Q: How does a small helical binder meet a surface that mixes exposed hydrophobic side chains with charged ones? It has to cover the greasy patches without stranding charges away from water. The target here is an RsbV-like protein from Actinomycetes, and the binder has 64 residues.

Target sequence: MAVSSTSTLVDRTDESPATFATRWLPPSTAVISAKGEIDAVNAAEFAQYALRHTAEAERVAVDLTDVEFFGTAGFSALTAVDQHCSATNTEWVLVPSKAVNRLLRICDPDSALHTCYSVAAALSTLNGKTPLLQLVTKSR

Starting binder: SEEIRRIIAELEEYFRARGAAVRDFFVDQFLRDLDRARRRGYSEEDIVELARQLLEDARRIARR

Backbone model:
């Protein structure tokens, strides 16, 4: 009998595989963060969350430093973000964890995704490379 | 399950030319991904569908 485990709702409800958050830094900079694990179950949710917030920013840092598992679906999410940012001329940079870096070494050997080793370095790069950007109002 | 074994075999074929270390890395990530879904209470039918999606993701990565 699958006792208490039938209450996997407790695990699913209380333990999302990842938490997502966005910090807004003037001018027009978003730091999109994820913590935990990005896997086949939640990669689409991560992609949609990141795309929604990149659409509202001129510069984006995607902070995955606290991501402990990162699968191939997660990499697909990053390529979607990269395609969107390229199409909208949004500058972005990735801050990977050890788990993310391991995957990137294999999936992105030519380093097409730009990475920094810390959020501070990412923000320095975004501010130093961006001449003058207008504040963009939120999408309706 | 038998479908999962078939998918693993295809995954291994996608990375055959990249060497055993890369192949084993993707198989390990694939299995950990499915195990996480099982722990979240997904049915075996849903697990097989996720496995098929992961296989397609792997195919795209292997073509890079």
């Amino acid at each position: 009998m699958a006792v208490s485990s039938t209450s996997t709702l407790v695990d699913r409800t209380d333990e999302s595989p990842a938490t997502f958050a966005t910090r807004w830094l003037p001018p027009s900079t978003a730091v999109i963060s994820a913590k935990g694990e990005i896997d086949a179950v939640n990669a689409a949710e991560f992609a949609q969350y990141a795309l929604r917030h990149t659409a509202e920013a001129e510069r984006v840092a995607v902070d995955l430093t606290d991501v402990e598992f990162f699968g191939t679906a997660g990499f697909s999410a990053l390529t979607a973000v990269d395609q969107h940012c390229s199409a909208t001329n949004t500058e972005w940079v990735l801050v990977p964890s050890k788990a993310v870096n391991r995957l990137l070494r294999i999936c992105d050997p030519d380093s097409a995704l730009h990475t920094c080793y810390s959020v501070a370095a990412a923000l320095s790069t975004l501010n130093g490379k961006t001449p003058l950007l207008q504040l963009v109002t939120k999408s309706r | 399950s038998e479908e999962i074994r078939r998918i693993i075999a295809e995954l291994e074929e996608y990375f055959r030319a990249r060497g055993a270390a890369v192949r084993d890395f993707f198989v390990d990530q694939f299995l950990r991904d499915l195990d996480r879904a099982r722990r979240r209470g997904y049915s075996e039918e849903d697990i097989v569908e996720l496995a098929r999606q992961l296989l397609e993701d792997a195919r795209r990565i292997a073509r890079r």

A: The site includes a helical patch around target Leu103, Ile106 and Cys107, and loops where Ala40, Val41 and Phe69 lie near acidic Glu37 and Asp39. The binder faces it mainly with helices 2 and 3. All structures and outcomes here are computed, and would need experiments to confirm them.

Q: With the starting binder as the current lead, what does F15L+Q29H do?

A: It is predicted to be very damaging. Binder Gln29, in helix 2, rests against target Phe69 and hydrogen bonds to the Phe70 backbone, while binder Phe15, in helix 1, has no lasting target contact. The mutant cannot be placed reliably. Phe15 might support the binder's fold, but either replacement could be responsible.

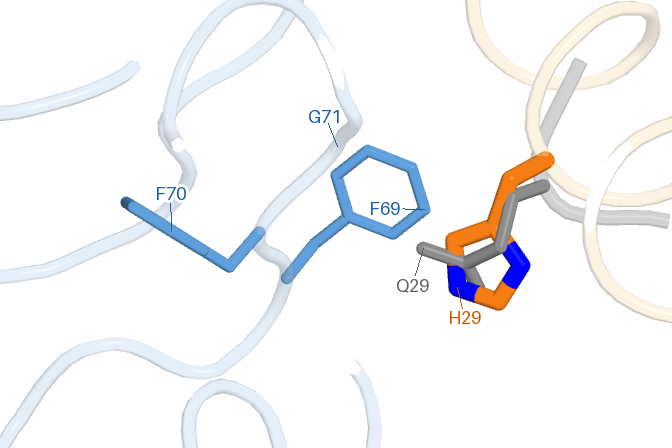
Q29H beside target Phe69, Phe70 and Gly71, with the old side chain gray, the new one orange and target residues blue. Only one of the repeated predictions is pictured each time, with dashes for its possible hydrogen bonds; the discussion ignores those that don't recur across predictions.

Q: And Q29H+L31D?

A: This pair is predicted to be tolerated, ranking about level, and is not kept. Binder His29 stays against target Phe69 but lacks the backbone hydrogen bond, and binder position 31 remains off the interface. His29 can therefore be accommodated, which casts suspicion on F15L in the previous mutant.

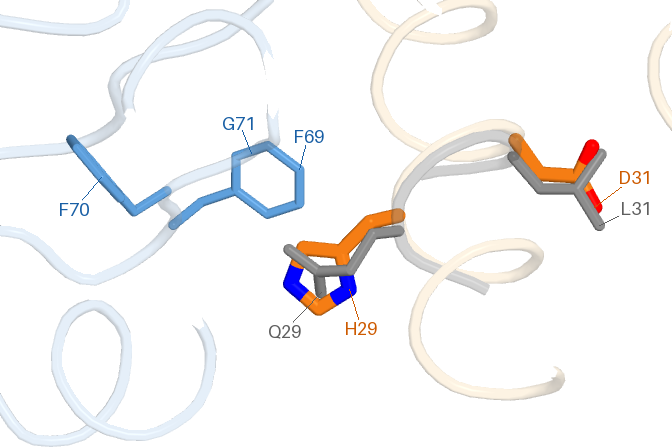
Q29H+L31D, shown with target Phe69, Phe70 and Gly71.

Q: What about Q29H+D57N+R64Q?

A: It ranks higher and becomes the current lead. Binder His29 again meets target Phe69. In helix 3, Asn57 preserves the hydrogen bond to target Ser76 without a charge. Terminal Gln64 still bonds to the backbone of target Cys107, though the salt bridge to Asp108 goes. A neutral amide may be cheaper to bury than aspartate, but no single replacement can be credited.

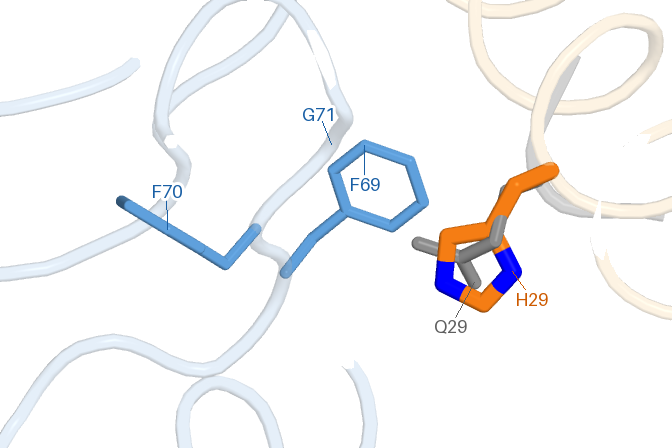
Q29H next to target Phe69, Phe70 and Gly71.

Q: How does D33E+Y42L+A62L fare?

A: It ranks far lower. Binder Asp33, in helix 2, fits against target Asp39, Ala40 and Phe69 and bonds to the Ala40 backbone. The binder's loop residue Tyr42 covers target Val41, and its Ala62 makes no stable contact. Without a dependable model of the mutant complex, the cause stays open.

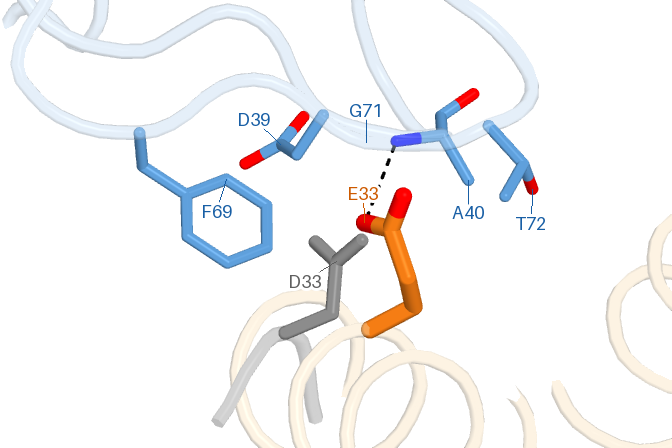
D33E among target Asp39, Ala40, Phe69, Gly71 and Thr72.

Q: What happens with Y42L+L50V?

A: The pair is predicted to be advantageous, and both replacements join the current lead. Binder Leu42 takes over tyrosine's contact with target Val41, a reasonable match between aliphatic side chains. The shorter Val50, in helix 3, only grazes target Ala40, where leucine sits firmly. These contacts do not clearly explain the gain.

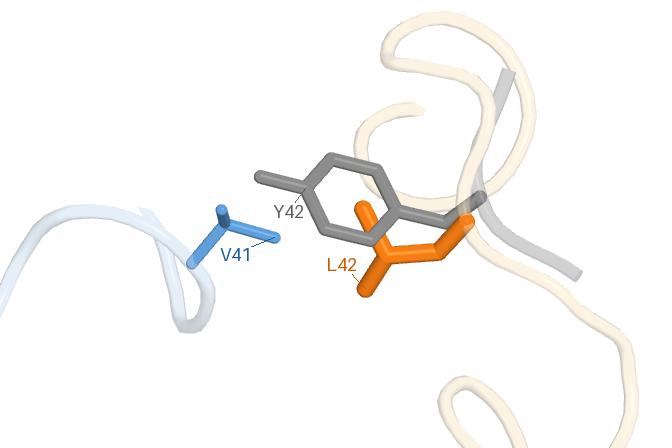
Y42L beside target Val41.

Q: And V27L+D33E?

A: This is expected to hurt badly. Yet binder Glu33 keeps aspartate's contacts, including the close approach to like-charged target Asp39, and binder Arg36 gains a salt bridge to that residue. Position 27 in helix 2 stays off the target. Leucine there might disturb the binder internally, but the interface offers no explanation.

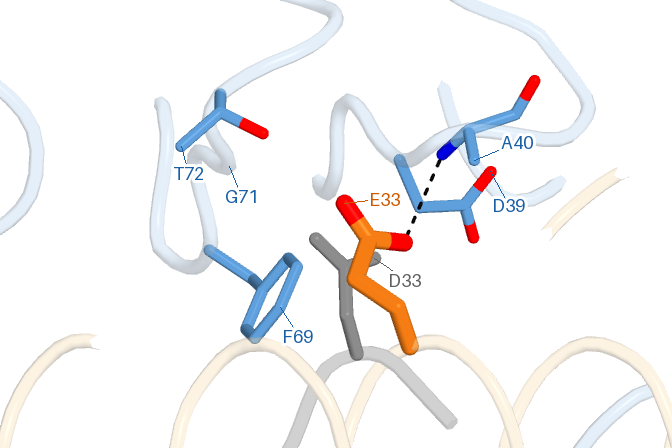
D33E with target Asp39, Ala40, Phe69, Gly71 and Thr72.

Q: What does L42Y+N57M+Q64N do?

A: It ranks much lower. Binder Tyr42 returns to target Val41. Binder Asn57, which in the current lead only brushes target Thr72, Ala73 and Ser76, becomes a methionine pressing against Ala73 and Ser76. The shorter Asn64 loses a faint contact with target Cys107. Closer packing at one position evidently does not guarantee a better mutant.

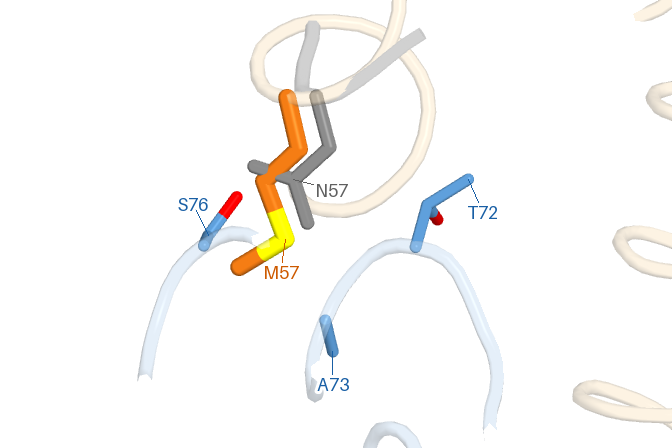
N57M near target Thr72, Ala73 and Ser76.

Q: How about F26L+R36Y?

A: The prediction is severe damage, with no trustworthy bound arrangement. In helix 2, binder Phe26 lies against target Thr72, Ile106 and Cys107, while binder Arg36 runs along target Glu37, Asp39 and Phe69, pairing its charge with Glu37. Leucine offers less surface and tyrosine no positive charge, so either could matter.

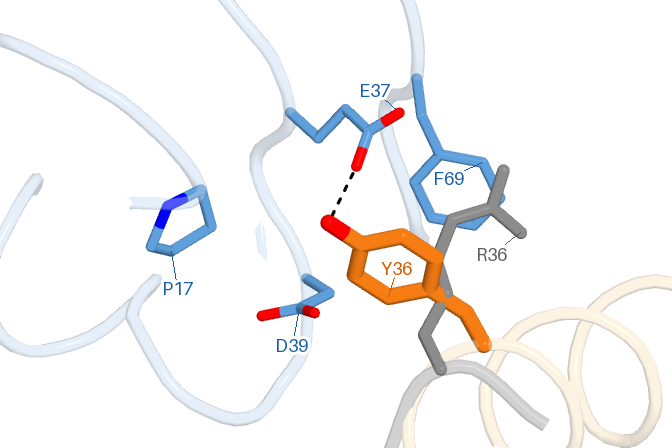
R36Y with target Pro17, Glu37, Asp39 and Phe69.

Q: And R36W+N57L?

A: It too ranks far lower, and its placement is uncertain. Tryptophan cannot reproduce binder Arg36's salt bridge to target Glu37, and Leu57 removes a polar group near target Ser76. Both exchange polar chemistry for hydrophobic surface, which may suit these neighbors poorly.

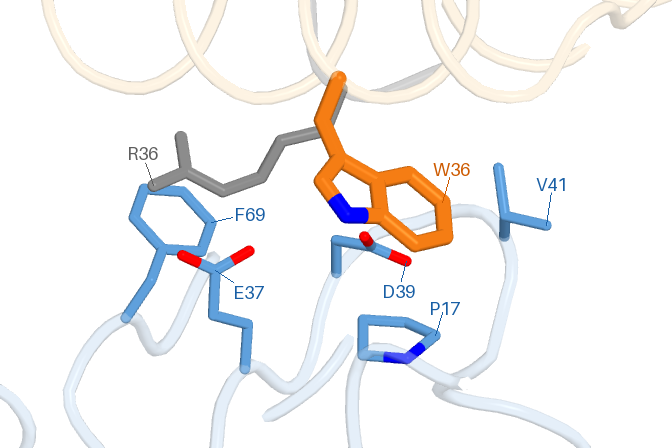
R36W laid onto the earlier design's pose, with target Pro17, Glu37, Asp39, Val41 and Phe69.

Q: What is predicted for R18I+F25M+N57L?

A: It is expected to hurt greatly. Binder Phe25, in helix 2, spreads its ring over target Arg102, Leu103 and Ile106, which a flexible methionine may cover less well. Binder Arg18, in helix 1, has no persistent contact. With Leu57 present again and no reliable complex, blame cannot be assigned.

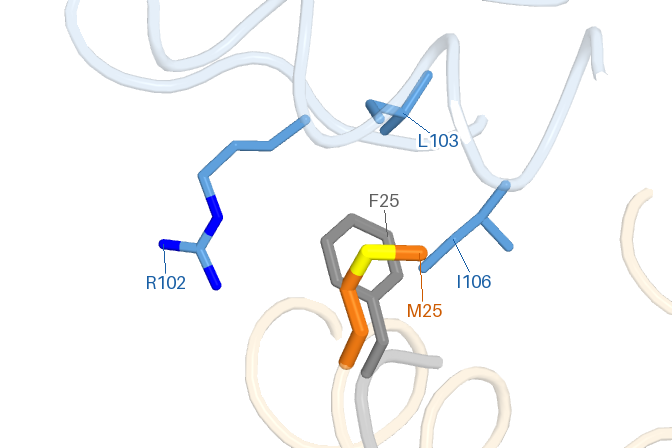
F25M laid onto the earlier design's pose, beside target Arg102, Leu103 and Ile106.

Q: What about L42M+N57E?

A: This mutant ranks far lower. Binder Met42 makes only glancing contact with target Val41, which leucine covers well, and binder Glu57 skims target Thr72 and Ser76. Looser packing and a charge beside neutral residues are both plausible costs.

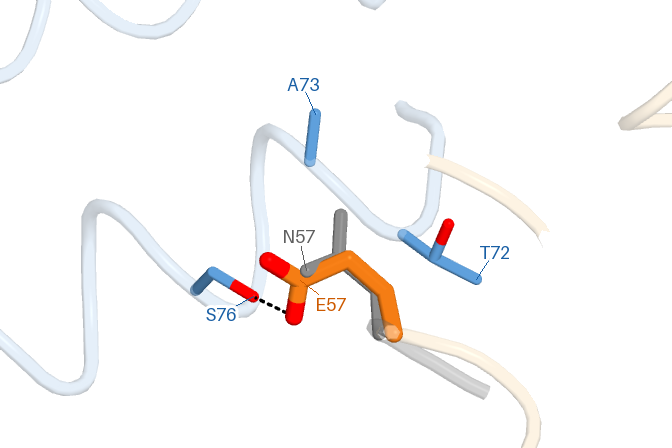
N57E near target Thr72, Ala73 and Ser76.

Q: And E49R+N57P?

A: It ranks lower. Binder position 49, in helix 3, stays clear of the target, and Pro57 just reaches target Ser76. Binder Arg18 and His29 gain hydrogen bonds to the backbones of target Ile106 and Phe70, respectively. Proline lacks the backbone NH that a helix uses, so strain in helix 3 may outweigh those gains.

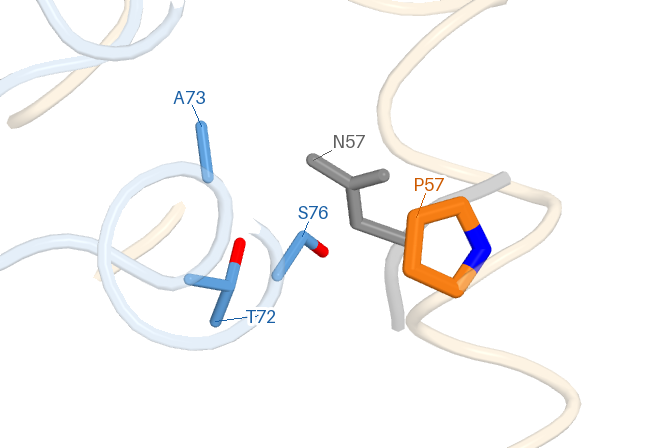
N57P with target Thr72, Ala73 and Ser76.

Q: How does R18H+L54K do?

A: It is predicted to be strongly damaging. Binder Leu54, in helix 3, sits against target Ala40, whereas Lys54 finds no stable partner and the binder docks differently. Binder position 18 has no lasting contact in either form. Putting a charge at a hydrophobic contact is the likelier cause, though it is not isolated.

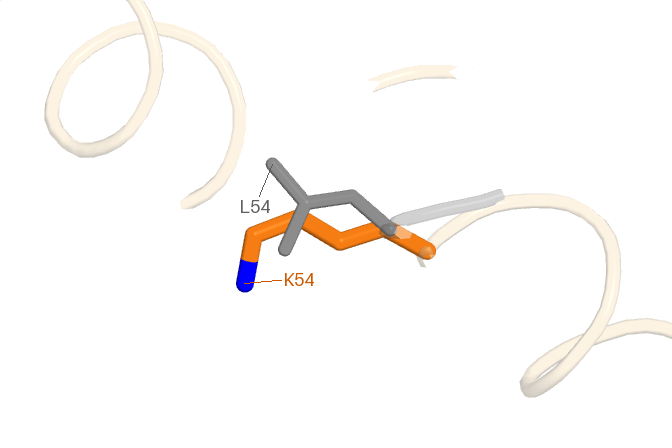
L54K with the old binder laid onto the new pose, and no target residue close enough to draw.

Q: What does F25I+H29R do?

A: It ranks much lower, with no convincing bound position. Isoleucine may lack the reach of binder Phe25 across target Arg102, Leu103 and Ile106. Arginine replaces the binder's His29 ring at target Phe69 with a long cation, which target Arg102 might repel.

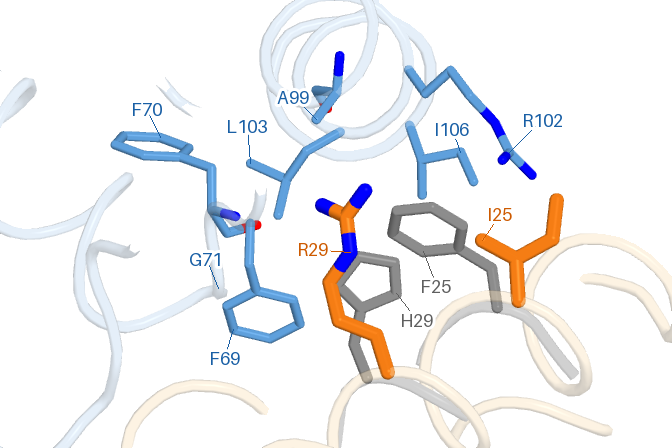
F25I+H29R laid onto the earlier design's pose, with target residues including Phe69, Arg102, Leu103 and Ile106.

Q: And D33K+R36F?

A: The pair is predicted to be tolerated, with essentially unchanged rank, so the current lead stays. The binder sits differently, however, and neither Lys33 nor Phe36 engages the target, leaving behind the contacts with its Glu37, Asp39, Ala40 and Phe69. The tie thus says little about how these side chains suit the original arrangement.

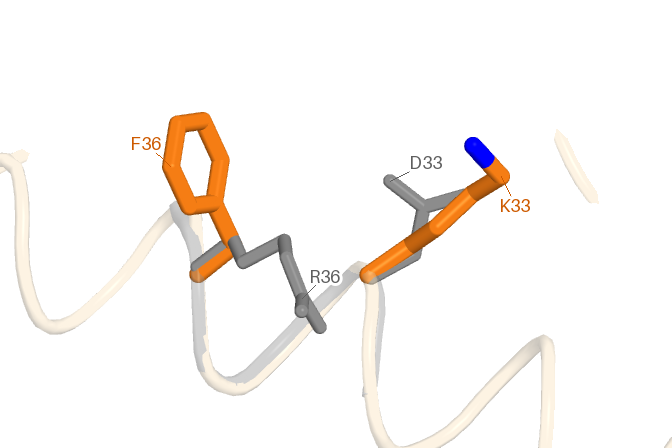
D33K+R36F with the old binder laid onto the new pose, and no target residue near enough to show.

Q: What about E12A+D33E+R36M?

A: It is expected to hurt considerably. Binder Met36 still lies along target Glu37, Asp39 and Phe69, but forms no salt bridge. Binder Glu33 keeps the bond to target Ala40's backbone while losing the packing against that residue, and position 12 in helix 1 stays off the interface. Arginine's charge may matter here beyond its shape.

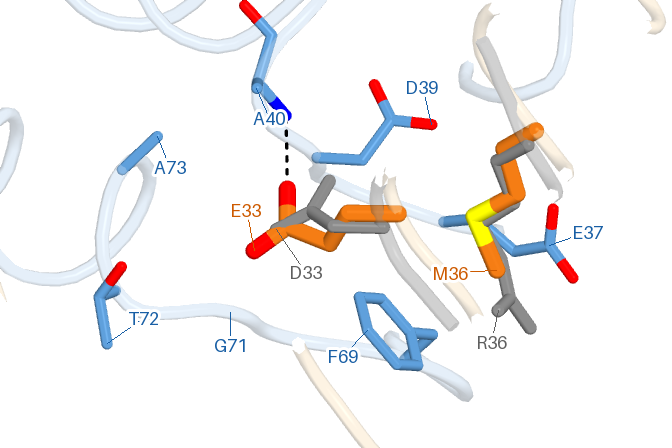
D33E+R36M with target residues including Glu37, Asp39, Ala40 and Phe69.

Q: How does F25V+R32L fare?

A: It ranks far lower. Binder Val25 reaches target Ile106 but no longer Arg102 or Leu103, although binder His29 picks up contact with Leu103. In helix 2, Leu32 meets target Phe69 as arginine does. The reduced coverage at binder position 25 is the most visible candidate for the loss.

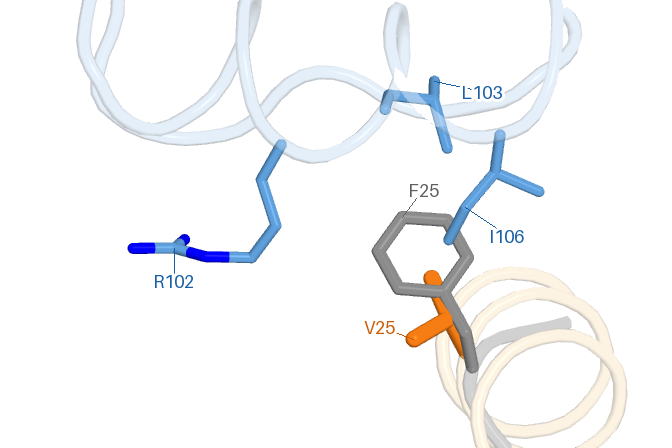
F25V beside target Arg102, Leu103 and Ile106.

Q: And D33E+E49R+R60Q?

A: This mutant is predicted to be advantageous and becomes the current lead. Binder Glu33 retains aspartate's contacts, and positions 49 and 60 in helix 3 remain off the target. Binder His29 and Arg32 leave target Phe69, with His29 settling against target Gly71 and hydrogen bonding to Thr72's backbone and side chain. Those bonds may explain the gain. Since D33E also appears in much poorer mutants, its effect cannot be separated from its companions'.

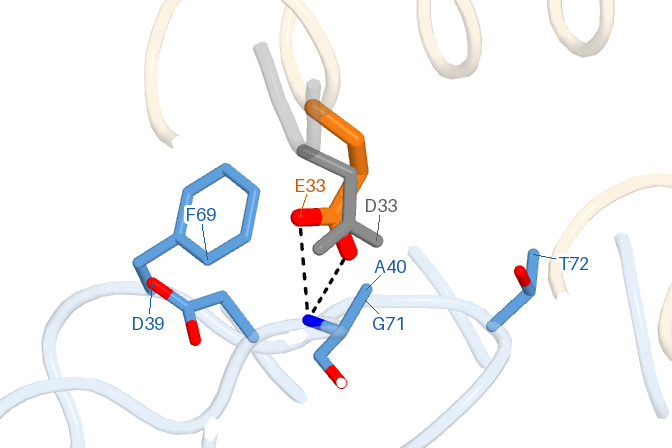
D33E alongside target Asp39, Ala40, Phe69, Gly71 and Thr72.

Q: What does R36L+L42F+N57D do?

A: It is predicted to be very damaging, and no reliable complex emerges. Binder Arg36 now forms salt bridges with target Glu37 and Asp39, which leucine cannot do. Phe42 adds bulk by target Val41, and Asp57 restores a charge where asparagine is again bonded to target Ser76. The lost charge pairing is a plausible contributor.

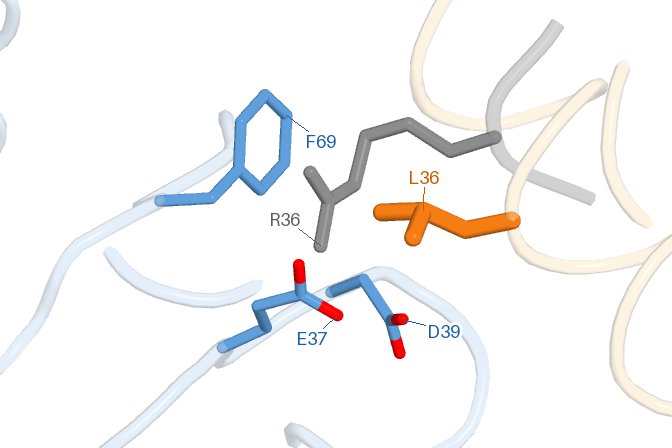
R36L with target Glu37, Asp39 and Phe69.

Q: Which design ranks highest overall?

A: The one carrying Q29H+D33E+Y42L+E49R+L50V+D57N+R60Q+R64Q. It ranks far higher than the start, and its interface is confidently predicted.

Its sequence: SEEIRRIIAELEEYFRARGAAVRDFFVDHFLRELDRARRRGLSEEDIVRVARQLLENARQIARQ

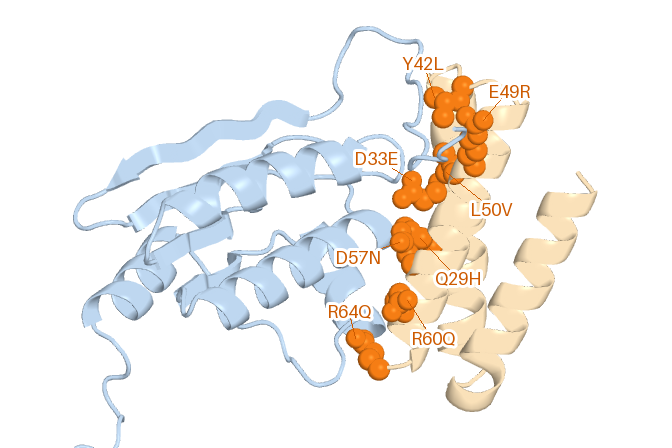
The whole final complex, with the target pale blue, the binder pale orange and side chains that differ from the start as orange spheres.

Q: What does this target want from a binder?

A: The predictions favor broad hydrophobic cover of the target's helical patch: binder Phe25 over Leu103 and Ile106, binder Phe26 over Thr72, Ile106 and Cys107, and binder Ile61, never varied, over Thr72, Phe75 and Cys107. At target Ala40 and Val41, they favor leucines at binder positions 54 and 42.

Among polar contacts, they favor binder Arg36 pairing with target Glu37 and Asp39, joined at Asp39 by the binder's unchanged Arg40. An acid at binder position 33 accepts a hydrogen bond from target Ala40's backbone despite the nearby negative charge. Binder His29, Asn57 and Gln64 supply hydrogen bonds to target Thr72, Ser76 and the Cys107 backbone, respectively.

In this binding arrangement, the predictions disfavor mutants that remove the binder's rings at 25 or 26, remove its positive charge at 36, charge position 54, or make 57 hydrophobic, acidic or proline. Because every mutant combines replacements, each of these preferences remains an inference, and positions away from the interface may matter too.